An aspartate lies among mostly nonpolar side chains on the target, a GYD domain-containing protein, where helices meet strands. The binder is an antibody Fv that reaches this aspartate with a tryptophan from CDR-H3. All structures and binding effects here come from computation rather than measurement.

Target sequence: MATYLIFTRLGPDSFKDPAEFRQLADRVSEEIRKRCPGVTWKDSYVTLGRYDIVDVVEANDQAEVERAAMIIRALARATTETMVATPWKEFLQRLG

Starting Fv: VH: QVQLVQSGAEVKKPGASVKVSCKAFGYVSRQSAVHWVRQAPGQGLEWVGWIAPHNGNTNYAQKFQGRVTMTRDTSISTAYMELSRLRSDDTAVYYCARPSNNPWSSDSMEYWGQGTMVTVSS VL: DIQMTQSPSSVSASVGDRVTIACRASQSVEYSLNWYQQRPGKAPQLLIYAANIVKSGVPSRFSGSGSGTDFTLTINSLQPEDFATYYCQQDLYDPWTFGGGTKLEIK

The two are predicted to dock like this:
Amino acid sequence: MATYLIFTRLGPDSFKDPAEFRQLADRVSEEIRKRCPGVTWKDSYVTLGRYDIVDVVEANDQAEVERAAMIIRALARATTETMVATPWKEFLQRLG
Amino acid sequence: QVQLVQSGAEVKKPGASVKVSCKAFGYVSRQSAVHWVRQAPGQGLEWVGWIAPHNGNTNYAQKFQGRVTMTRDTSISTAYMELSRLRSDDTAVYYCARPSNNPWSSDSMEYWGQGTMVTVSS
Amino acid sequence: DIQMTQSPSSVSASVGDRVTIACRASQSVEYSLNWYQQRPGKAPQLLIYAANIVKSGVPSRFSGSGSGTDFTLTINSLQPEDFATYYCQQDLYDPWTFGGGTKLEIK
């Protein structure tokens, strides 16, 4: 089980008005549910700055996280950056 | 798979209070709300309100303001709805419901408890 | 409060039939319209959300359409398990409100 951070940047073509985005988000969510059942969604945030959305997920299979990122890219017409992450305390324990 | 399990049926007299519990089994996002919906015998569904488990914030339908209190105990994954000053027209099945844990998803009510019958009779 | 009007209030139909159920909101709810199925003595189950997104695990014979104020649930080729009451529900504005229901009965 590993933690991943998926950073999403919405593009100018992702949606034209707020009502469309809500429905788009639901379509993305449902497709991920169908095709990435091994991914546990811990938290999601709307962010300001370089990225628009940050998702914190856990999975045993990296391929499921890759698929989730591709679904976001395809359906939301967005870009993503995905990072594997280790909790800070677990990282410190490995150094000892 | 999320499963919501509610407390058992209750019979109350007018003027009393009832507290219904809703325990979640399986992973539930702390960012999603717990909703309460009731259904009087032979009638449709009526939204009562929601509670956000992570901070305890609530939003009640105006009809229930002053009579309903929603609380939670996150250590046991349980939400509560208490309805006071009961009247005979509060007789209904009370459901808890939670939205999907899916990313980006709206607050559609995907998971439902089995319902708790509350009967208010003199 | 937004009033949700369902029609018809009941439908009598046979296995294999196609059924449509209408839901009208008193003001625009955009795409924020959900459909639930409730069998007697059971909790409601989500079928469709965001007007036209079919929940995972729901048979493909169910579909939803519409936006704004006018919405439709369609059931193609009815099966015996589809005889139930169906509710629409808006979730854009507080308080969230339900339609009055449509009871689908076997003919």

Numbering runs sequentially along each chain and follows no antibody scheme. At the start, heavy-chain W104 hydrogen-bonds to that aspartate, target D55, and heavy-chain E110 forms a salt bridge with target R33. CDR-H1 meets the target strand around K42 to S44, while the light chain lies along the target helix from A19 to R33.

The first candidate combines heavy-chain P103->I in CDR-H3 with light-chain I53->H in CDR-L2. The proline rests against target I32 and W41, and its backbone hydrogen-bonds to target S29. The light-chain isoleucine covers target D26, R27 and E30. If these substitutions are made, the binder is predicted to bind worse, so the starting design stays. Heavy-chain I103 keeps the packing and reaches target D55 but loses the hydrogen bond, while light-chain H53 touches only target Q23 and R27. Either change could be responsible.

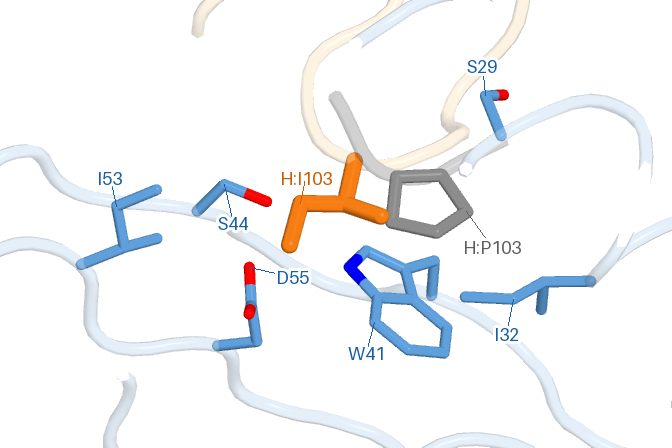
Heavy-chain P103->I near target S29, I32, W41 and D55, with the old side chain gray, the new one orange and target residues blue. Here and below, any dashes link polar atoms that lie close in one sampled model; the text follows the consensus of the predictions, so the two can differ.

Light-chain Y31->W enlarges a CDR-L1 ring that leans on target Q23. The computed consequence for complex formation is about nil, and the tyrosine stays. Tryptophan keeps that contact and adds target E20, but the extra coverage of this polar surface seems to be worth little.

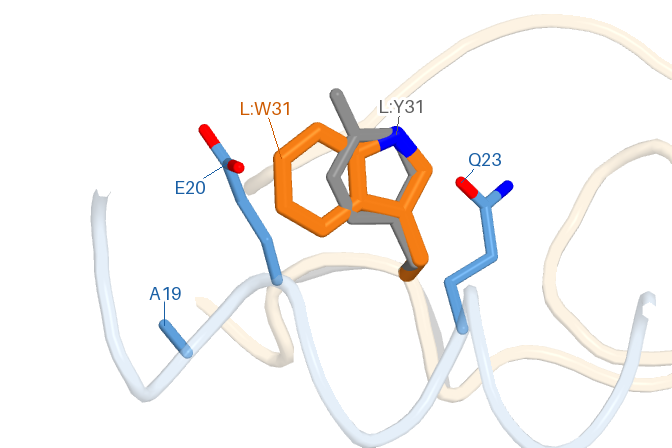
Light-chain Y31->W beside target A19, E20 and Q23.

Heavy-chain Y27->H replaces a CDR-H1 tyrosine that lies against target K42 and hydrogen-bonds to its backbone. The predicted change in binding is negligible, and the substitution is not kept. Histidine gives up both interactions and touches target T40 instead, which suggests that the original contacts are replaceable.

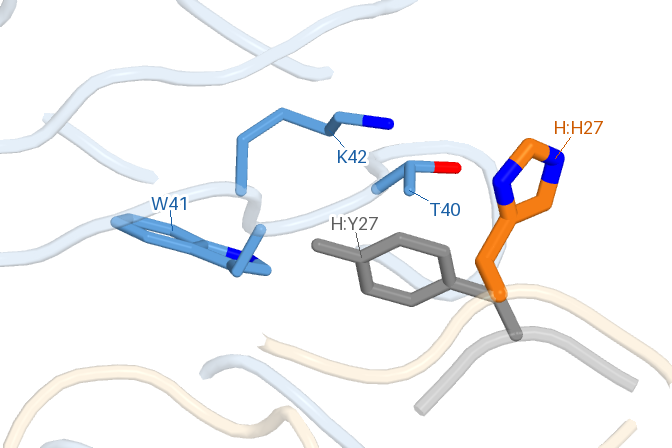
Heavy-chain Y27->H beside target T40, W41 and K42.

Heavy-chain Y27->F removes only the hydroxyl from the same tyrosine next to target K42. When it is introduced, the modelled complex is about as tight as before, and tyrosine again stays. Phenylalanine contacts target T40 and K42 without the hydrogen bond, and heavy-chain P103 loses its contacts with target S29 and I32. Both replacements imply that the tyrosine's hydrogen bond contributes little.

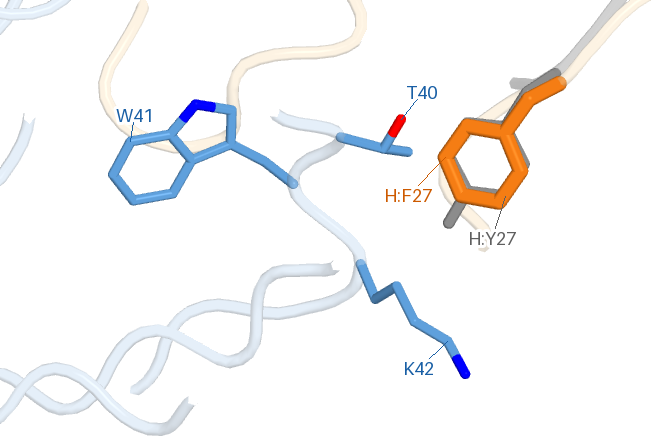
Heavy-chain Y27->F beside target T40, W41 and K42.

Heavy-chain N101->L makes a CDR-H3 residue that grazes target W41 nonpolar. This is predicted to leave the complex about as stable, and it is not carried forward. Leucine also only grazes that tryptophan. The neighbouring loop residues trade some contacts for others, apparently with no net benefit.

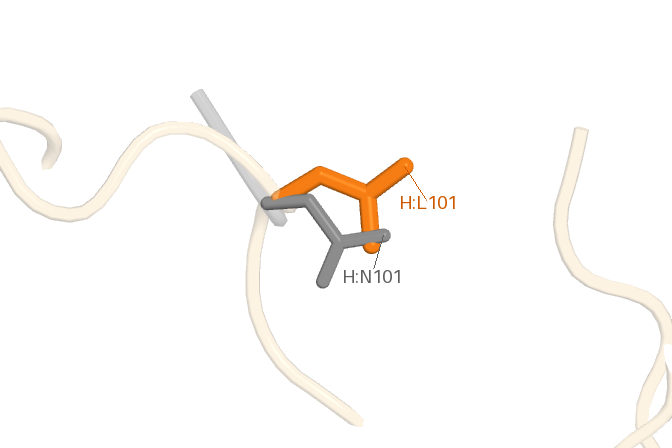
Heavy-chain N101->L, with no target residue close enough to be drawn.

Light-chain I53->N puts a polar amide where isoleucine spans target D26, R27 and E30. Carrying it, the binder is expected to bind worse than the best design so far, and isoleucine stays. Asparagine touches and hydrogen-bonds to target D26 but leaves the other residues uncovered. Backbone hydrogen bonds from light-chain A50 to target Q23 and from light-chain D91 to target R22 also disappear. Charged side chains have nonpolar stems, and covering them probably matters more here than adding a polar contact.

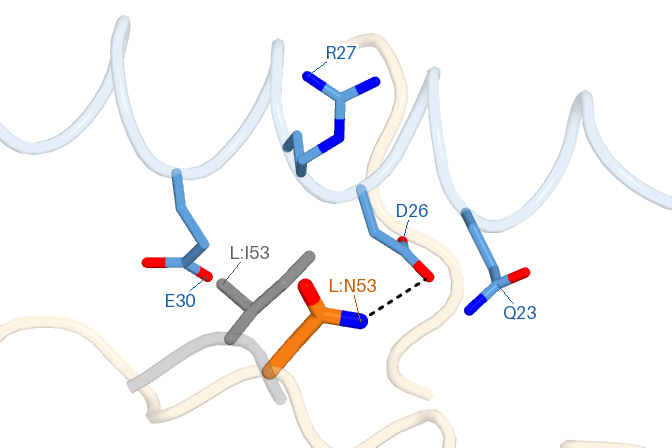
Light-chain I53->N among target Q23, D26, R27 and E30.

The next candidate pairs heavy-chain W104->T with light-chain A50->H in CDR-L2. Besides bonding to target D55, the tryptophan nestles among target T8, A25, V28, I53, I72 and A76. The alanine touches target D26, and its backbone hydrogen-bonds to target Q23. If both substitutions are made, predicted binding is far worse, and neither is kept. The binder cannot be placed reliably, so its new contacts are unknown. Threonine probably cannot fill the pocket, but histidine may also crowd the helix, and the effects cannot be separated.

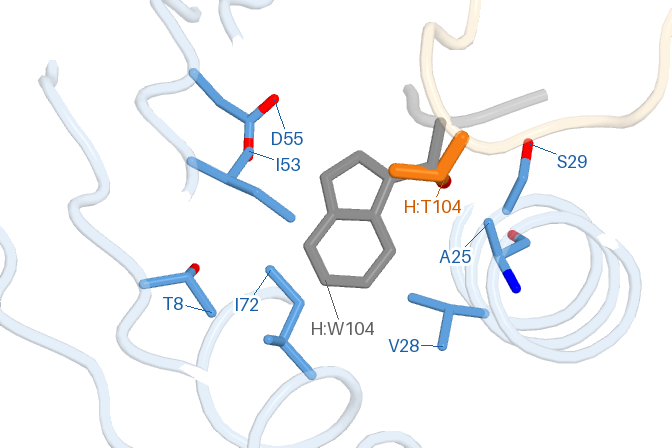
Heavy-chain W104->T laid onto the earlier design's pose, among target T8, A25, V28, I53, D55 and I72.

Heavy-chain S105->T adds a methyl group to a CDR-H3 serine in marginal contact with target D26 and S29. It makes no real difference to computed complex formation, and serine stays. Threonine remains just as marginal, so the methyl seems to find nothing useful to rest on.

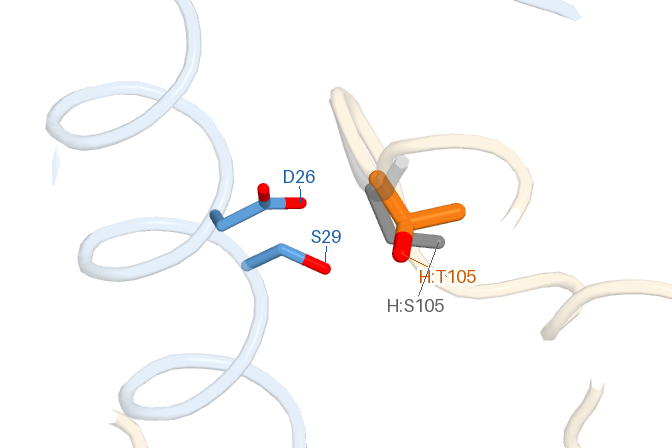
Heavy-chain S105->T near target D26 and S29.

Heavy-chain N102->H and S108->A arrive together in CDR-H3. The asparagine touches target S29 and R33, while the serine has no lasting target contact. Predicted binding increases, and this candidate becomes the best design so far. Histidine lies against target R33 and W41, and alanine stays clear of the target. Heavy-chain Y27 gains a hydrogen bond to the backbone of target W41, while heavy-chain P103 and W104 lose touch with target I32 and A76, respectively. A flat ring plausibly suits arginine and tryptophan neighbours, though the alanine could contribute through loop shape.

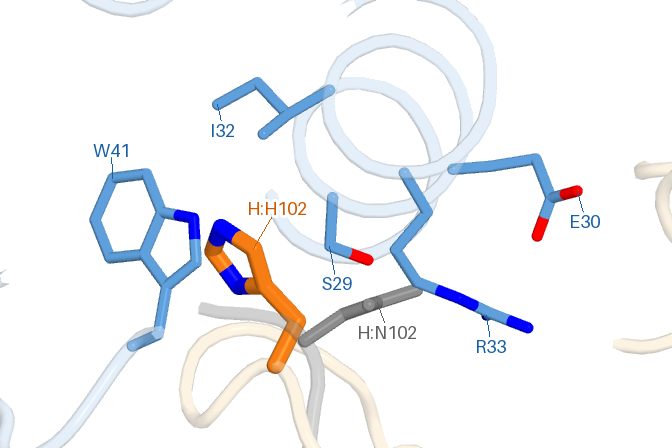
Heavy-chain N102->H among target S29, I32, R33 and W41.

On this new background come light-chain E30->V in CDR-L1 and Y49->N in the framework. The glutamate touches target A19, and the tyrosine covers target D26 and E30, hydrogen-bonding to the latter. When both are introduced, the modelled complex is about as tight, and neither is kept. Valine still touches target A19, while asparagine contacts and hydrogen-bonds to target D26. New packing elsewhere, including light-chain K55 against target E30, may offset the missing ring.

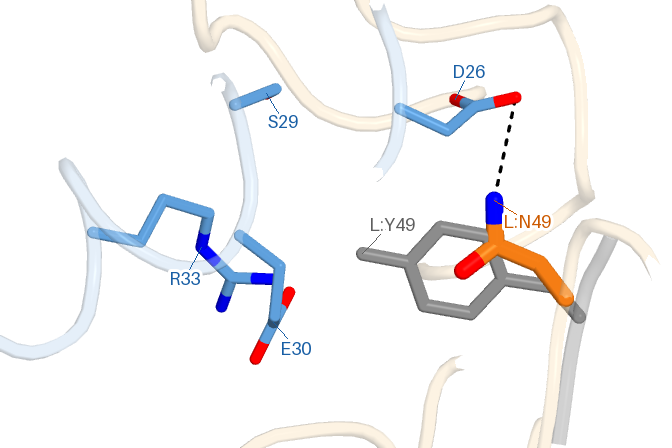
Light-chain Y49->N near target D26, S29, E30 and R33.

Heavy-chain S100->N lengthens a CDR-H3 side chain that scarcely reaches target R33. The predicted outcome is a more stable complex, and the substitution joins the best design so far. Asparagine now rests against that arginine. With no other contact changing, the modest extra reach is the likely reason.

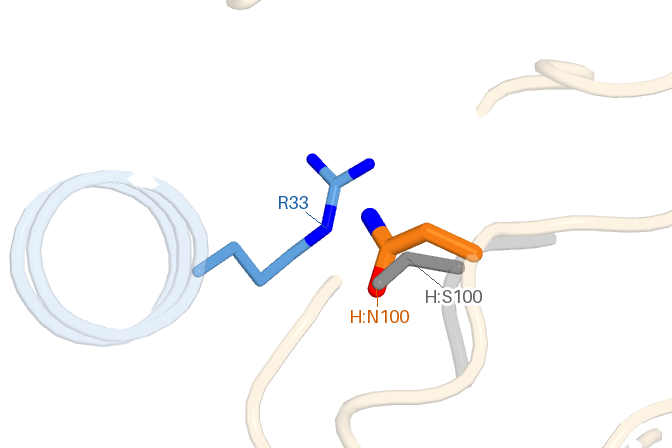
Heavy-chain S100->N beside target R33.

Heavy-chain P53->D replaces a CDR-H2 proline that has no persistent contact with the target. Carrying it, the binder is predicted to bind better than the best design so far, so it is kept. Aspartate makes no persistent contact either, and the contacts do not explain the gain.

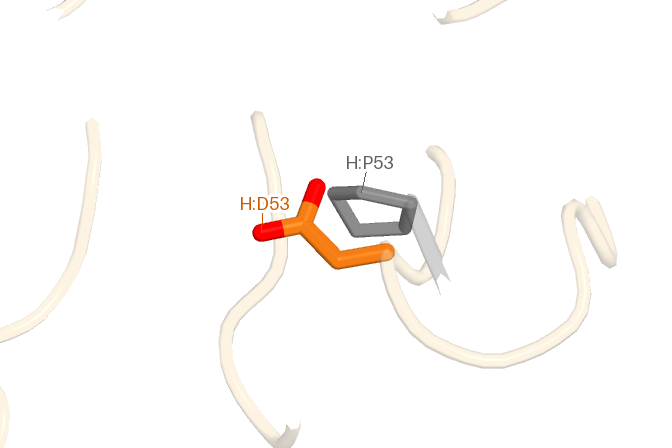
Heavy-chain P53->D, with no target residue close enough to be drawn.

Light-chain E30->D shortens the acidic side chain touching target A19. If it is made, the binder is expected to bind about equally well, and glutamate stays. Aspartate keeps the contact, while light-chain Y31 loses one it has acquired with the same alanine. Light-chain S32 and D91 recover polar contacts with target R22 that have lapsed since the start, evidently without a net gain.

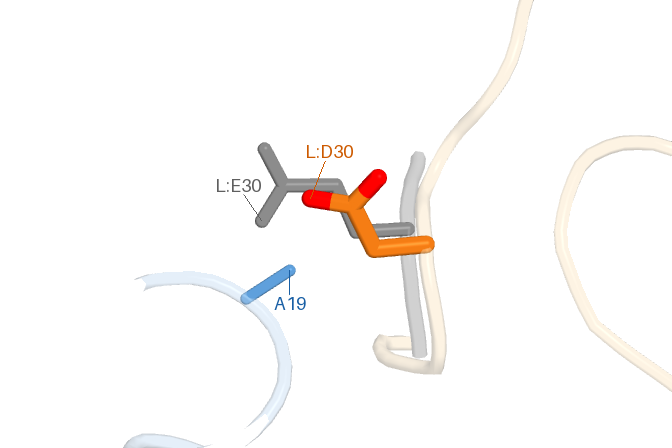
Light-chain E30->D beside target A19.

Heavy-chain E110->K reverses the charge of the CDR-H3 residue that forms a salt bridge with target R33. The computed consequence for complex formation is a loss, and glutamate is retained. Lysine still touches the arginine but brings positive charge next to positive charge, and heavy-chain H102 loses its own contact with that residue. Replacing attraction with repulsion is the likely cause.

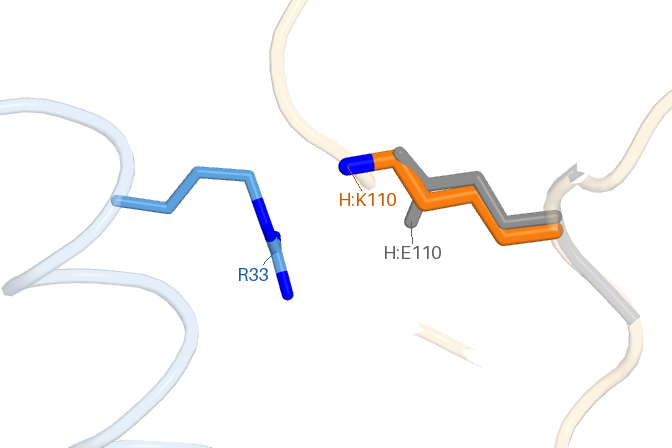
Heavy-chain E110->K beside target R33.

Heavy-chain Q31->R alters a CDR-H1 glutamine that hydrogen-bonds to the backbone of target S44. Predicted binding shows essentially no change, and glutamine stays. Arginine loses that bond and merely brushes target D43, forming no salt bridge, while heavy-chain H102 slips off target I32. This edge of the interface appears tolerant.

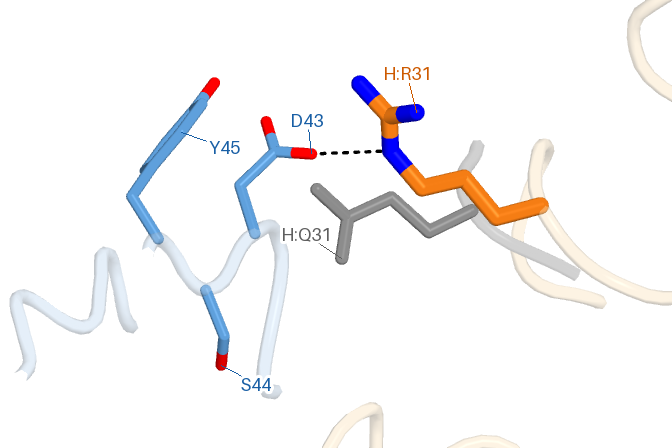
Heavy-chain Q31->R near target D43, S44 and Y45.

Heavy-chain N100->W comes with light-chain Y31->L. The asparagine rests on target R33, and the tyrosine on target A19 and Q23. When both are introduced, the modelled complex is far weaker, and the pair is dropped. Tryptophan touches target S29 and R33, while leucine keeps only target Q23. Heavy-chain H102 loses target I32 and R33, heavy-chain S105 loses a hydrogen bond to target D26, and light-chain K55 comes near the like-charged target R33. New hydrogen bonds to target K42 and R22 do not compensate. The bulky tryptophan may displace its loop neighbours, but the lost tyrosine ring could share the blame.

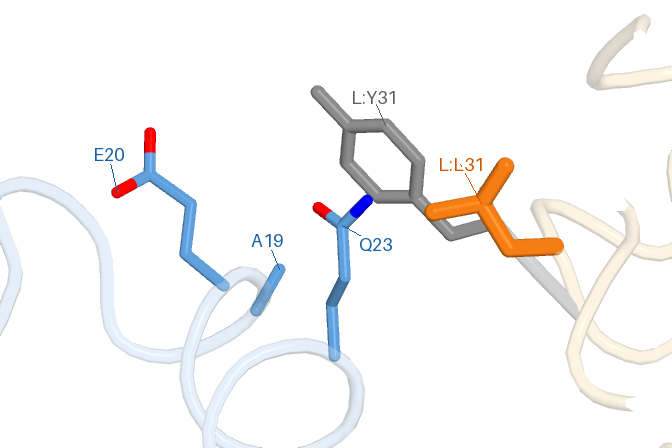
Light-chain Y31->L beside target A19, E20 and Q23.

Heavy-chain H54->N changes a CDR-H2 histidine with no regular target contact. The predicted outcome is an essentially unchanged complex, and histidine stays. Asparagine also makes no regular contact, consistent with a position outside the interface.

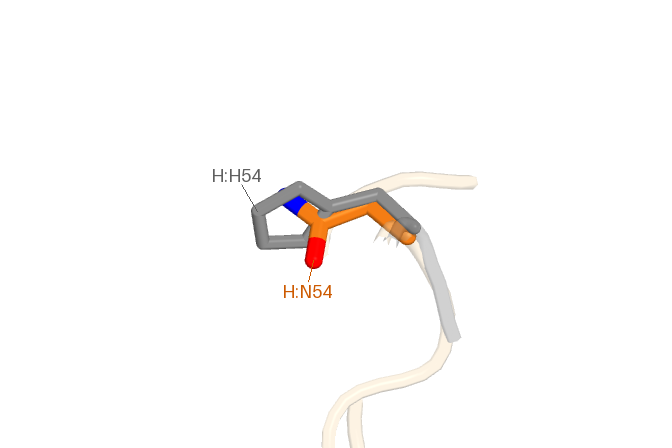
Heavy-chain H54->N, with no target residue close enough to be drawn.

The best design overall carries heavy-chain P53->D, S100->N, N102->H and S108->A, with the light chain unchanged. It is predicted to bind far better than the start, and its interface is modelled with confidence.

Final Fv: VH: QVQLVQSGAEVKKPGASVKVSCKAFGYVSRQSAVHWVRQAPGQGLEWVGWIADHNGNTNYAQKFQGRVTMTRDTSISTAYMELSRLRSDDTAVYYCARPNNHPWSSDAMEYWGQGTMVTVSS VL: DIQMTQSPSSVSASVGDRVTIACRASQSVEYSLNWYQQRPGKAPQLLIYAANIVKSGVPSRFSGSGSGTDFTLTINSLQPEDFATYYCQQDLYDPWTFGGGTKLEIK

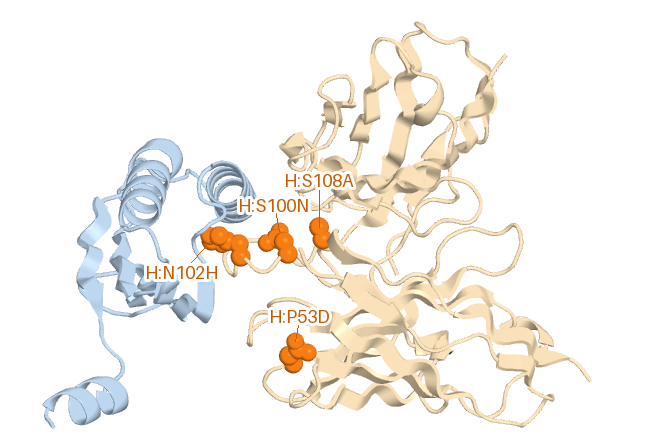
The whole final complex, with the target pale blue, the binder pale orange and the side chains that differ from the start as orange spheres.

Against this target, the predictions favor an interface centred on CDR-H3. Heavy-chain W104 offers a large ring to the pocket of target A25, V28, I53 and I72, along with a hydrogen bond to D55, although its contribution is never tested alone. Around target R33, they favor an acid at heavy-chain 110 and a modest amide at heavy-chain 100. Histidine at heavy-chain 102, reaching target W41, is favored together with alanine at heavy-chain 108. Aspartate at heavy-chain 53 also helps predicted binding, for reasons the contacts do not show.

Along the target helix, the models favor a nonpolar side chain at light-chain 53 across target D26, R27 and E30, with heavy-chain S105 and S106 supplying hydrogen bonds to that aspartate. Heavy-chain 27 and 31 and light-chain 30 tolerate the substitutions tried but gain nothing from them. The predictions argue against a positive charge at heavy-chain 110 and a small polar residue at light-chain 53. Less certainly, since the evidence comes from paired substitutions, they also argue against shrinking heavy-chain 104, replacing the proline at heavy-chain 103, adding large rings at heavy-chain 100 or light-chain 50, and removing the ring at light-chain 31.